Biochemist: The target is UPF0342 protein D5R97_06365, from Bacillota.

Target sequence: MTKAKCLLKGWNKKQKPREGNCMNVYDQAHALAKSIKESDEYKQYQEAKKKLEEEEKAKEMLMEFRKFQYDVQMEQIASESKEVDREKADKLKKMYETINMNTIIKDYLAAEYRFGKMVADVSKILGDAIGLEEFEELTGTREPHENS

Starting minibinder: SRRRRLLRLLERMQRALVEGDWGAFFRAAWDFFRVAASGADDEDNDEQSRRIIRIGRRLYDNPQAFLSGRFLALQ

The two are predicted to dock like this:
């Protein structure tokens, strides 16, 4: 079904509801996107990211951590044991502490966390609205003792 | 297979976060959810697949936890 893109025509001076509530959904999505880009979280994240990209050694340190984190996580997923490799988890924790001694990295990670938290909150609202709430039931992934 | 597709999509979600590409993250996440939901048949939904699906859902709910160095697979 092709919906009119009211957001692309946001300058329609006499816009009336013609296709029911579908038009309002896209207008609201555009407004949300604008609010994210205007937020302090987004701006601080972009500023910290730019500073990190200008510091090549800091960026390399962070990327090395992220690569190791990624590798450990993929190994954990492939394992049938739910226990984490304690040695690698300890190394991740130590690496994380080490990279946070770099002020450029520390500021970037703090800004990234705040922006990521905002994104997570928005994602949860949208996910709940489109039925992701029941996802664990539908896929059989709910933990027996899990509660909230 | 479904499990392999889920792993590839989870990998894309994580890589997108590392690269700061939130658009790619969400596109991969929605593909991941679609694959997970469509293959809920018992044979295709083994324990390893369900574990991967839980990890992907947690990543979607808490990308900041991954980005802050927390080990998502511990959950």
């Amino acid at each position: 079904m092709t919906k009119a893109k009211c957001l692309l025509k946001g300058w329609n001076k006499k816009q009336k509801p013609r296709e029911g509530n579908c038009m309002n959904v896209y207008d609201q999505a555009h407004a949300l996107a604008k609010s994210i880009k205007e937020s302090d979280e987004y701006k601080q994240y972009q500023e910290a990211k730019k500073k990190l990209e200008e510091e090549e050694k800091a960026k390399e340190m962070l990327m090395e951590f992220r690569k190791f984190q990624y590798d450990v996580q993929m190994e954990q997923i492939a394992s049938e044991s739910k226990e984490v490799d304690r040695e690698k988890a300890d190394k991740l924790k130590k690496m994380y502490e080490t990279i946070n001694m770099n002020t450029i990295i520390k500021d970037y990670l703090a800004a990234e966390y705040r922006f990521g938290k905002m994104v997570a909150d928005v994602s949860k609202i949208l996910g709940d609205a489109i039925g992701l709430e029941e996802f664990e039931e539908l896929t059989g992934t709910r933990e027996p003792h899990e509660n909230s | 297979s479904r499990r392999r597709r889920l792993l590839r999509l989870l990998e894309r979600m994580q890589r997108a976060l590392v690269e700061g590409d939130w658009g790619a993250f969400f596109r991969a996440a929605w593909d991941f959810f679609r694959v997970a939901a469509s293959g809920a048949d018992d044979e295709d939904n083994d324990e390893q697949s369900r574990r991967i699906i839980r990890i992907g859902r947690r990543l979607y709910d808490n990308p900041q936890a991954f980005l802050s160095g927390r080990f998502l697979a511990l959950q």

Structural biologist: The structures here are models, and every effect on binding is an estimate that no experiment has tested.

Biochemist: Does the binder mutant R51->H + Y60->R enhance binding?

Structural biologist: No, it is predicted to reduce binding. Both positions lie in the binder's third helix. R51 hydrogen-bonds to the target backbone at Q76 and I77, whereas histidine finds no lasting partner. Y60 bonds to the backbone of target S123 and rests against L132, whereas arginine only grazes them. Either loss could matter, and the starting design stays.

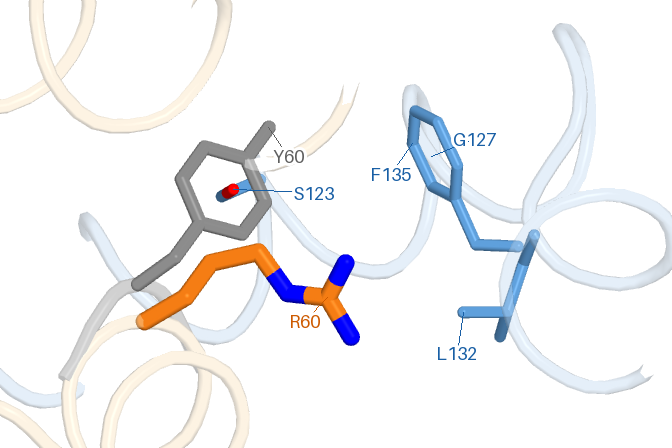
Binder Y60->R near target S123, L132 and F135, with the old side chain gray, the new one orange and target residues blue. These views use one predicted model apiece and draw its polar contacts as dashes; the text follows the consensus of the predictions, so the two can differ.

Biochemist: Is binding preserved, improved or reduced following G20->S + L67->V?

Structural biologist: Improved, by prediction, making this the best design so far. In a binder loop, serine supplies a hydroxyl that glycine lacks and hydrogen-bonds to target R66, Y108 and E112. Valine, in the fourth helix, keeps leucine's contacts with target R66 and E112, and binder W22 gains a bond to E112. The new polar network is a plausible cause, though the substitutions are not separated.

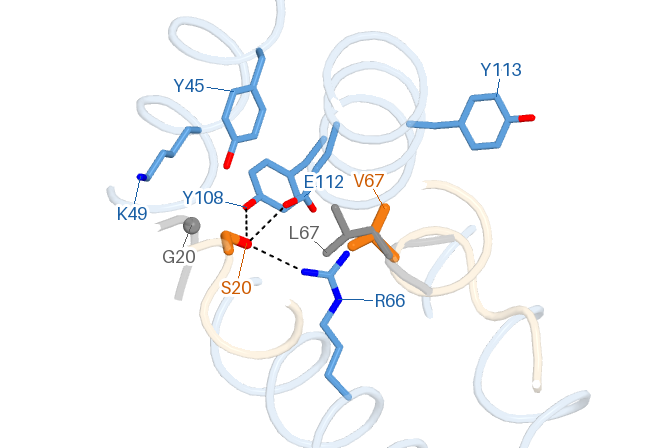
Binder G20->S and L67->V with target R66, Y108 and E112.

Biochemist: True or false: adding W22->F gives looser binding than the best design so far.

Structural biologist: True, it is predicted to bind far less tightly. W22, in the binder's second helix, lies against target F115, G116 and V119 while hydrogen-bonding to E112. Phenylalanine has no ring NH to donate and no longer reaches V119. The site seems to need tryptophan's size, its donor or both, so W22 stays.

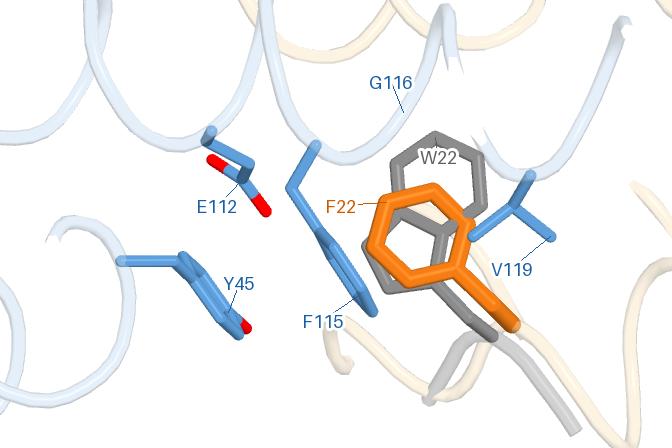
Binder W22->F beside target E112, F115, G116 and V119.

Biochemist: Does V67->E enhance binding?

Structural biologist: No, modeled binding falls sharply, so valine stays. Glutamate puts a negative charge beside target E112 and loses the backbone hydrogen bond to target R66. Binder S20 and W22 also let go of E112, suggesting that the damage spreads through the neighboring network.

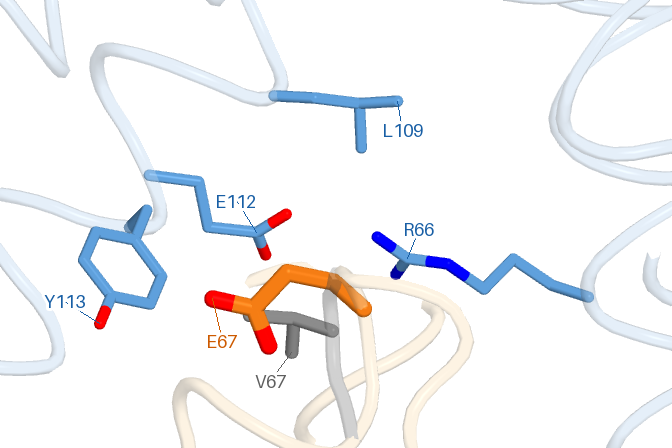
Binder V67->E among target R66, L109 and E112.

Biochemist: Is binding preserved, improved or reduced with I55->V + G69->M?

Structural biologist: Greatly reduced in the prediction, and neither is kept. Valine in the third helix still touches target I77, as isoleucine does. The binder's loop glycine skims target F65, Q69 and Y96, but methionine makes no stable contact. The binder shifts, and its W22 leaves target E112. The loop may need glycine's small size or flexibility, but this pair cannot establish that.

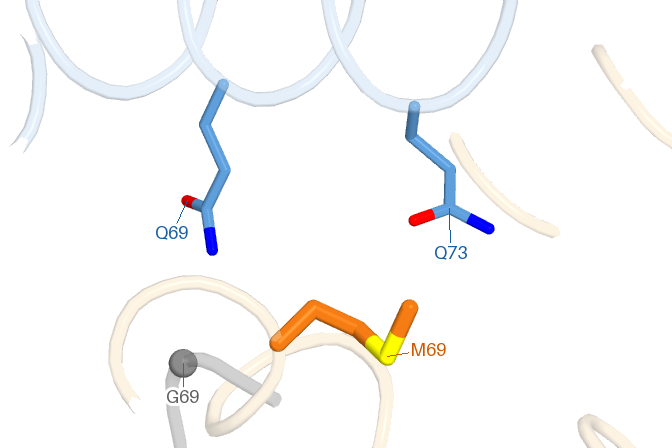
Binder G69->M near target Q69 and Q73, with the old binder overlaid on the new pose.

Biochemist: True or false: A36->L + A37->H + Q64->W weakens binding relative to the best design so far.

Structural biologist: True, computed binding is much weaker, so all are dropped. In the second helix, position 36 has no lasting partner either way, and histidine at 37 trades target E134 for F135. In the fourth, Q64 lies along target Y113, G116 and K117, while tryptophan moves toward E112. It may crowd binder W22, which loses that residue.

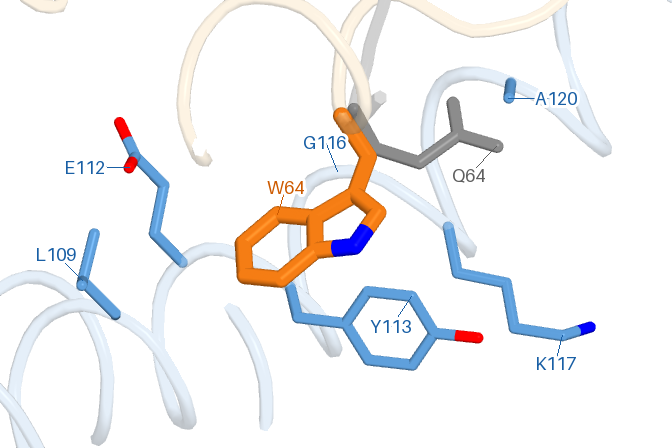
Binder Q64->W near target E112, Y113, G116 and K117.

Biochemist: Does W30->T + A40->F enhance binding?

Structural biologist: No, the models point to reduced binding, and the pair is set aside. W30, in the second helix, covers target G127, I130 and L132, a nonpolar patch that little threonine fails to engage. Phenylalanine in the following loop reaches target L138 and T139, where alanine holds nothing, but apparently cannot compensate.

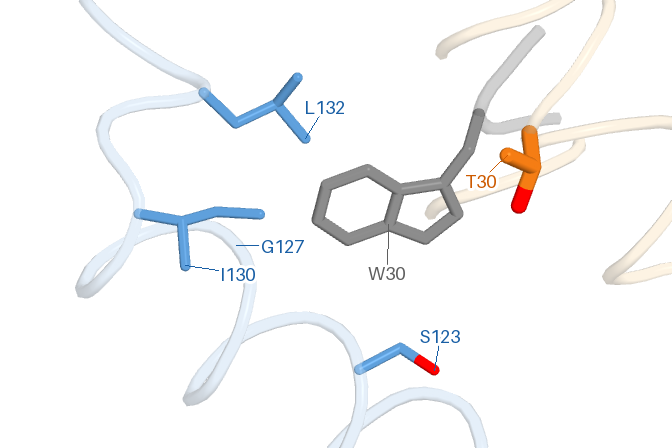
Binder W30->T facing target G127, I130 and L132.

Biochemist: What about Q14->R + Q48->F + I52->L: preserved, improved or reduced?

Structural biologist: Predicted binding is reduced, so none carries forward. In the first helix, Q14 rests against target Y70 and Q73, and arginine adds hydrogen bonds to Q69 and Q73. In the third, phenylalanine exchanges Q48's bond to the target I77 backbone for contact with A78, while position 52 stays marginal. The binder shifts and its W22 loses target V119, which may offset the new bonds.

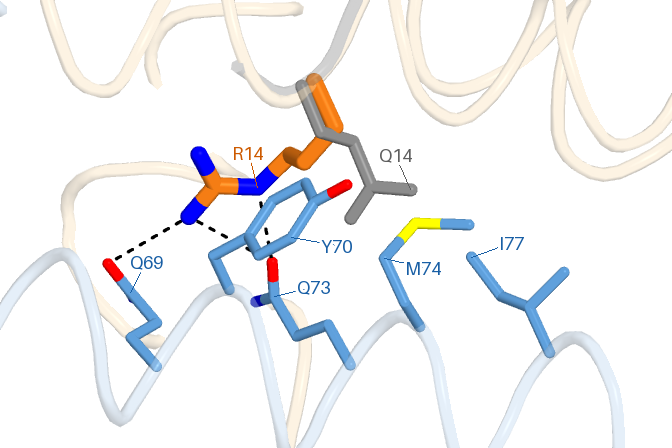
Binder Q14->R with target Q69, Y70, Q73 and M74.

Biochemist: True or false: F66->W binds less tightly than the best design so far.

Structural biologist: False, it is predicted to bind more tightly and becomes the best design so far. This fourth-helix position keeps its backbone hydrogen bond and contact with target Q69, and the larger ring now also meets target R66 and Y70. That broader coverage probably explains the gain, although binder F71 loses touch with target Q73.

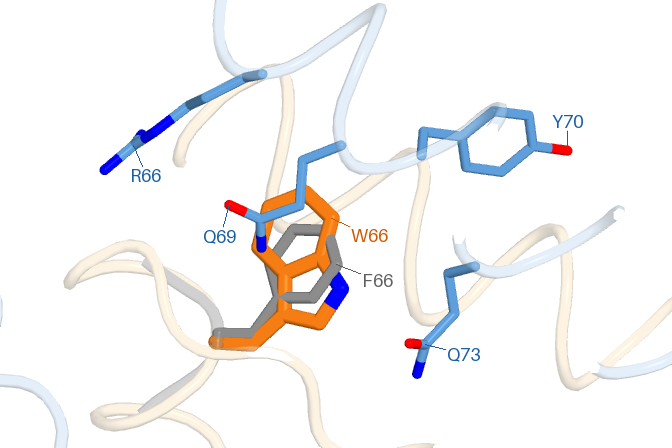
Binder F66->W against target R66, Q69 and Y70.

Biochemist: Does A37->R enhance binding?

Structural biologist: No, predicted binding is essentially unaltered, so alanine stays. Arginine gives up alanine's contact with target E134, bonds to the G131 backbone and leans on F135. It forms no salt bridge despite the nearby glutamates, and the exchange seems to come out even.

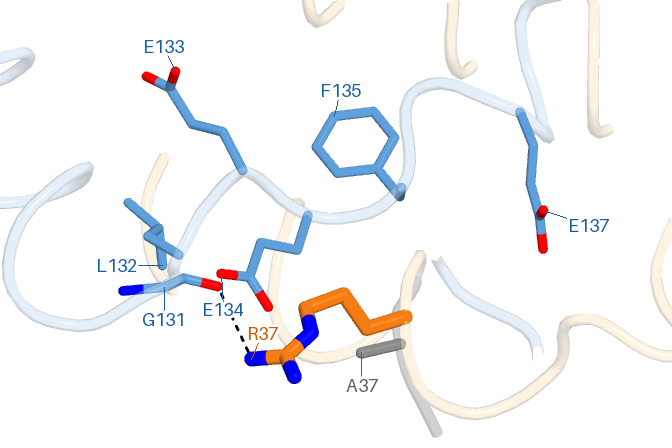
Binder A37->R near target G131, E134 and F135.

Biochemist: Is binding preserved, improved or reduced following S68->A?

Structural biologist: Preserved, according to the models, and serine is retained. In the fourth helix, a backbone hydrogen bond to target Y96 gives way to contact with target Y113. The serine hydroxyl appears dispensable.

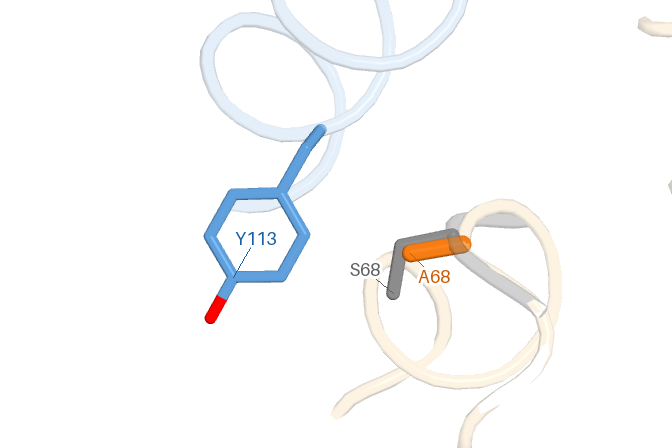
Binder S68->A beside target Y113.

Biochemist: True or false: V67->R binds less tightly than the best design so far.

Structural biologist: True, predicted binding is far weaker, so valine remains. Arginine keeps valine's contacts and forms a salt bridge with target E112, but it also sits near the positive target R66, and binder W22 loses its hold on E112. Since glutamate disrupts that bond too, I infer that a long, charged side chain of either sign suits this spot poorly.

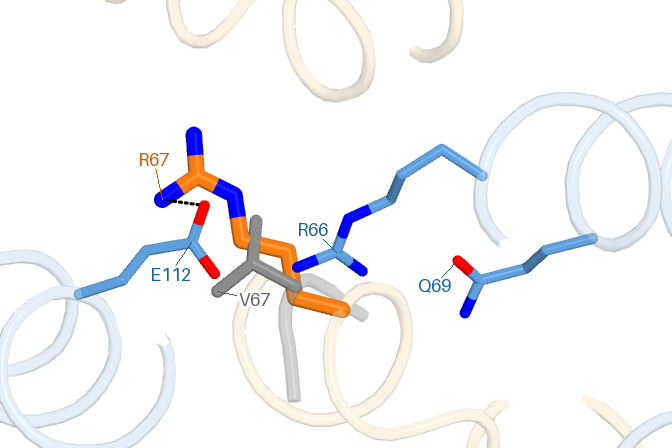
Binder V67->R with target R66, Q69 and E112.

Biochemist: Does E11->Q + Q64->N enhance binding?

Structural biologist: No, a large reduction is predicted, and neither is kept. Glutamine in the first helix retains target M74 and adds Y70. The shorter asparagine at 64 keeps target Y113 and K117 but loses G116. Farther away, binder W30 loses target S123, L126 and L132. The small local changes do not clearly explain so large a drop.

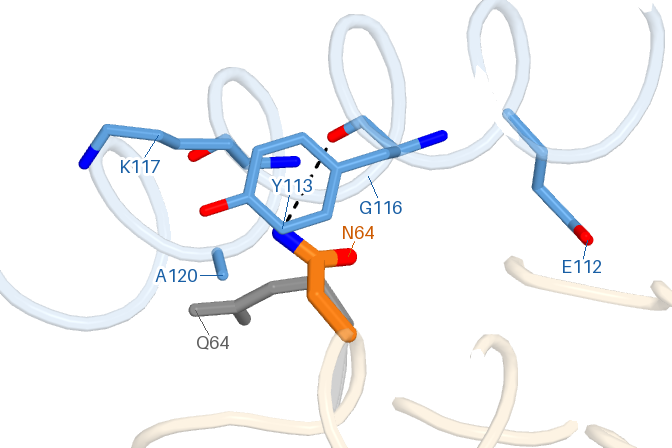
Binder Q64->N near target Y113, G116 and K117.

Biochemist: And with P63->I, is binding preserved, improved or reduced?

Structural biologist: Greatly reduced by prediction, though the mutant cannot be placed reliably, so its contacts are unknown. P63 sits against target A120 at the start of the binder's fourth helix. Proline's compact, rigid ring may help set that helix in position, and it stays.

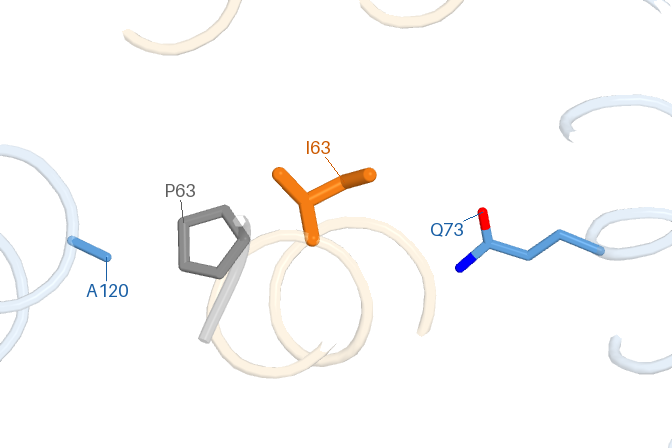
Binder P63->I with target Q73 and A120.

Biochemist: True or false: W22->H + A73->Y binds less tightly than the best design so far.

Structural biologist: True, modeled binding is much weaker, and both are discarded. Of tryptophan's target partners, histidine keeps only F115, losing E112, G116 and V119. In the binder's tail, tyrosine forfeits alanine's backbone bond to target Q73 and merely brushes the surface. The result echoes W22->F in suggesting that a smaller ring is insufficient, although the tyrosine may contribute.

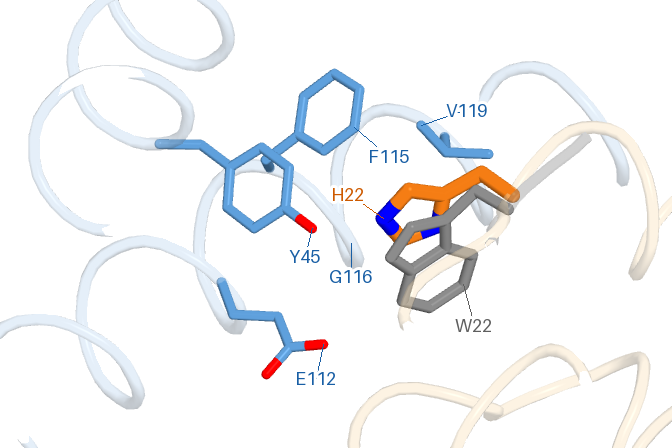
Binder W22->H facing target E112, F115, G116 and V119.

Biochemist: Does Q14->M + V67->A + R70->Q enhance binding?

Structural biologist: Yes, it is predicted to enhance binding, and it is now the best design so far. Where Q14 touches only target Y70, flexible, nonpolar methionine also reaches Q73, M74 and I77. Alanine sheds valine's side-chain contacts but keeps the backbone bond to target R66. In the binder's tail, R70 has no regular partner, whereas glutamine makes a backbone bond to target Q69. Methionine's wider reach is a tempting explanation, but the credit cannot be divided.

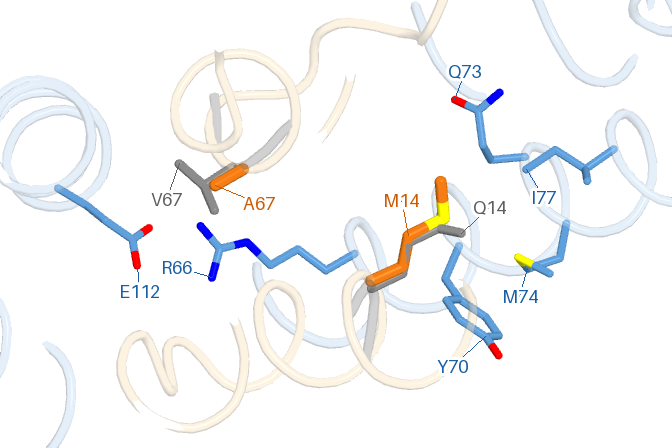
Binder Q14->M and V67->A with target R66, Y70, M74, I77 and E112.

Biochemist: Is binding preserved, improved or reduced following A40->I + I55->R + Y60->W?

Structural biologist: Sharply reduced in the models, so none is adopted. Position 40 still only skims target L138, and arginine at 55 still touches I77, though it brings charge to a nonpolar partner. Tryptophan at 60 gains target F135 but loses tyrosine's hydrogen bonds to S123 and its contacts with K124 and L132. Arginine also loses the S123 bonding at 60, so tyrosine may fit especially well, though neither replacement appears alone.

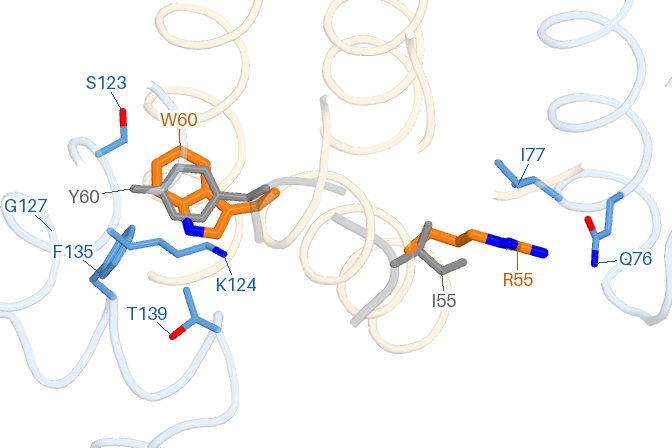
Binder Y60->W and I55->R with target I77, S123, K124 and F135.

Biochemist: True or false: Q64->Y + A67->E binds less tightly than the best design so far.

Structural biologist: True, it is predicted to bind far less tightly, and the pair is dropped. Tyrosine at 64 trades target G116 for A120. Glutamate again sits beside target E112 and loses the backbone bond to target R66, while binder W22 comes away from E112. Glutamate alone has a similar predicted effect in V67->E, so it may be the main cause.

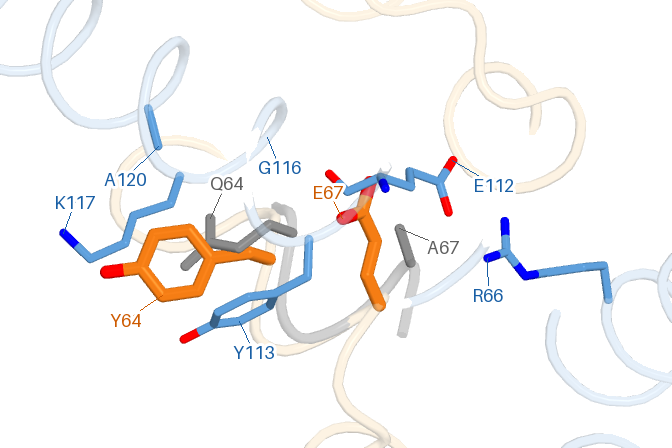
Binder Q64->Y and A67->E with target R66, E112, G116 and A120.

Biochemist: Which design is best overall?

Structural biologist: The one carrying Q14->M + G20->S + F66->W + L67->A + R70->Q relative to the start. It is predicted to bind far better than the starting design, with a confidently modeled interface.

Final sequence: SRRRRLLRLLERMMRALVESDWGAFFRAAWDFFRVAASGADDEDNDEQSRRIIRIGRRLYDNPQAWASGQFLALQ

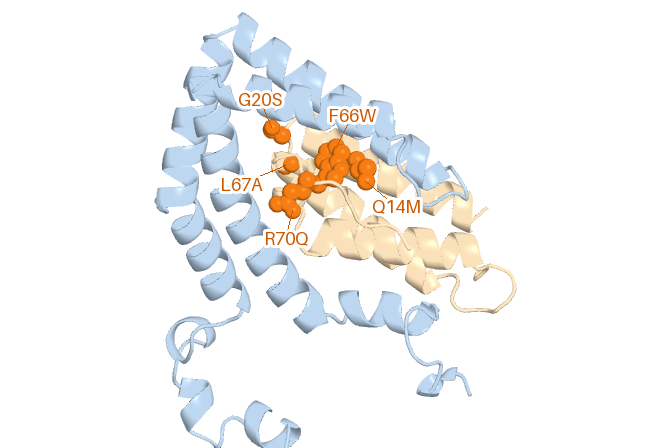
The final complex, with the target pale blue, the binder pale orange and side chains that differ from the start as orange spheres.

Biochemist: What does this target want from a binder?

Structural biologist: The predictions favor a hydrogen-bonding core surrounded by large, mostly nonpolar side chains. Binder S20 links target R66, Y108 and E112, and binder W22 joins E112 while covering F115 to V119. Tryptophan at 66 suits target Q69 and Y70, and proline at 63 suits A120. With less direct evidence, they favor methionine at 14 toward target M74 and I77, tryptophan at 30 over I130 and L132, tyrosine at 60 by S123, arginine at 51 by the Q76 and I77 backbone, and glutamine at 64 along G116.

Binder position 67 does best small and uncharged, while 37 and 68 tolerate the changes tried. The models argue against smaller rings at 22, either charge at 67, and new contacts, even a salt bridge, that come at the cost of the network around target E112.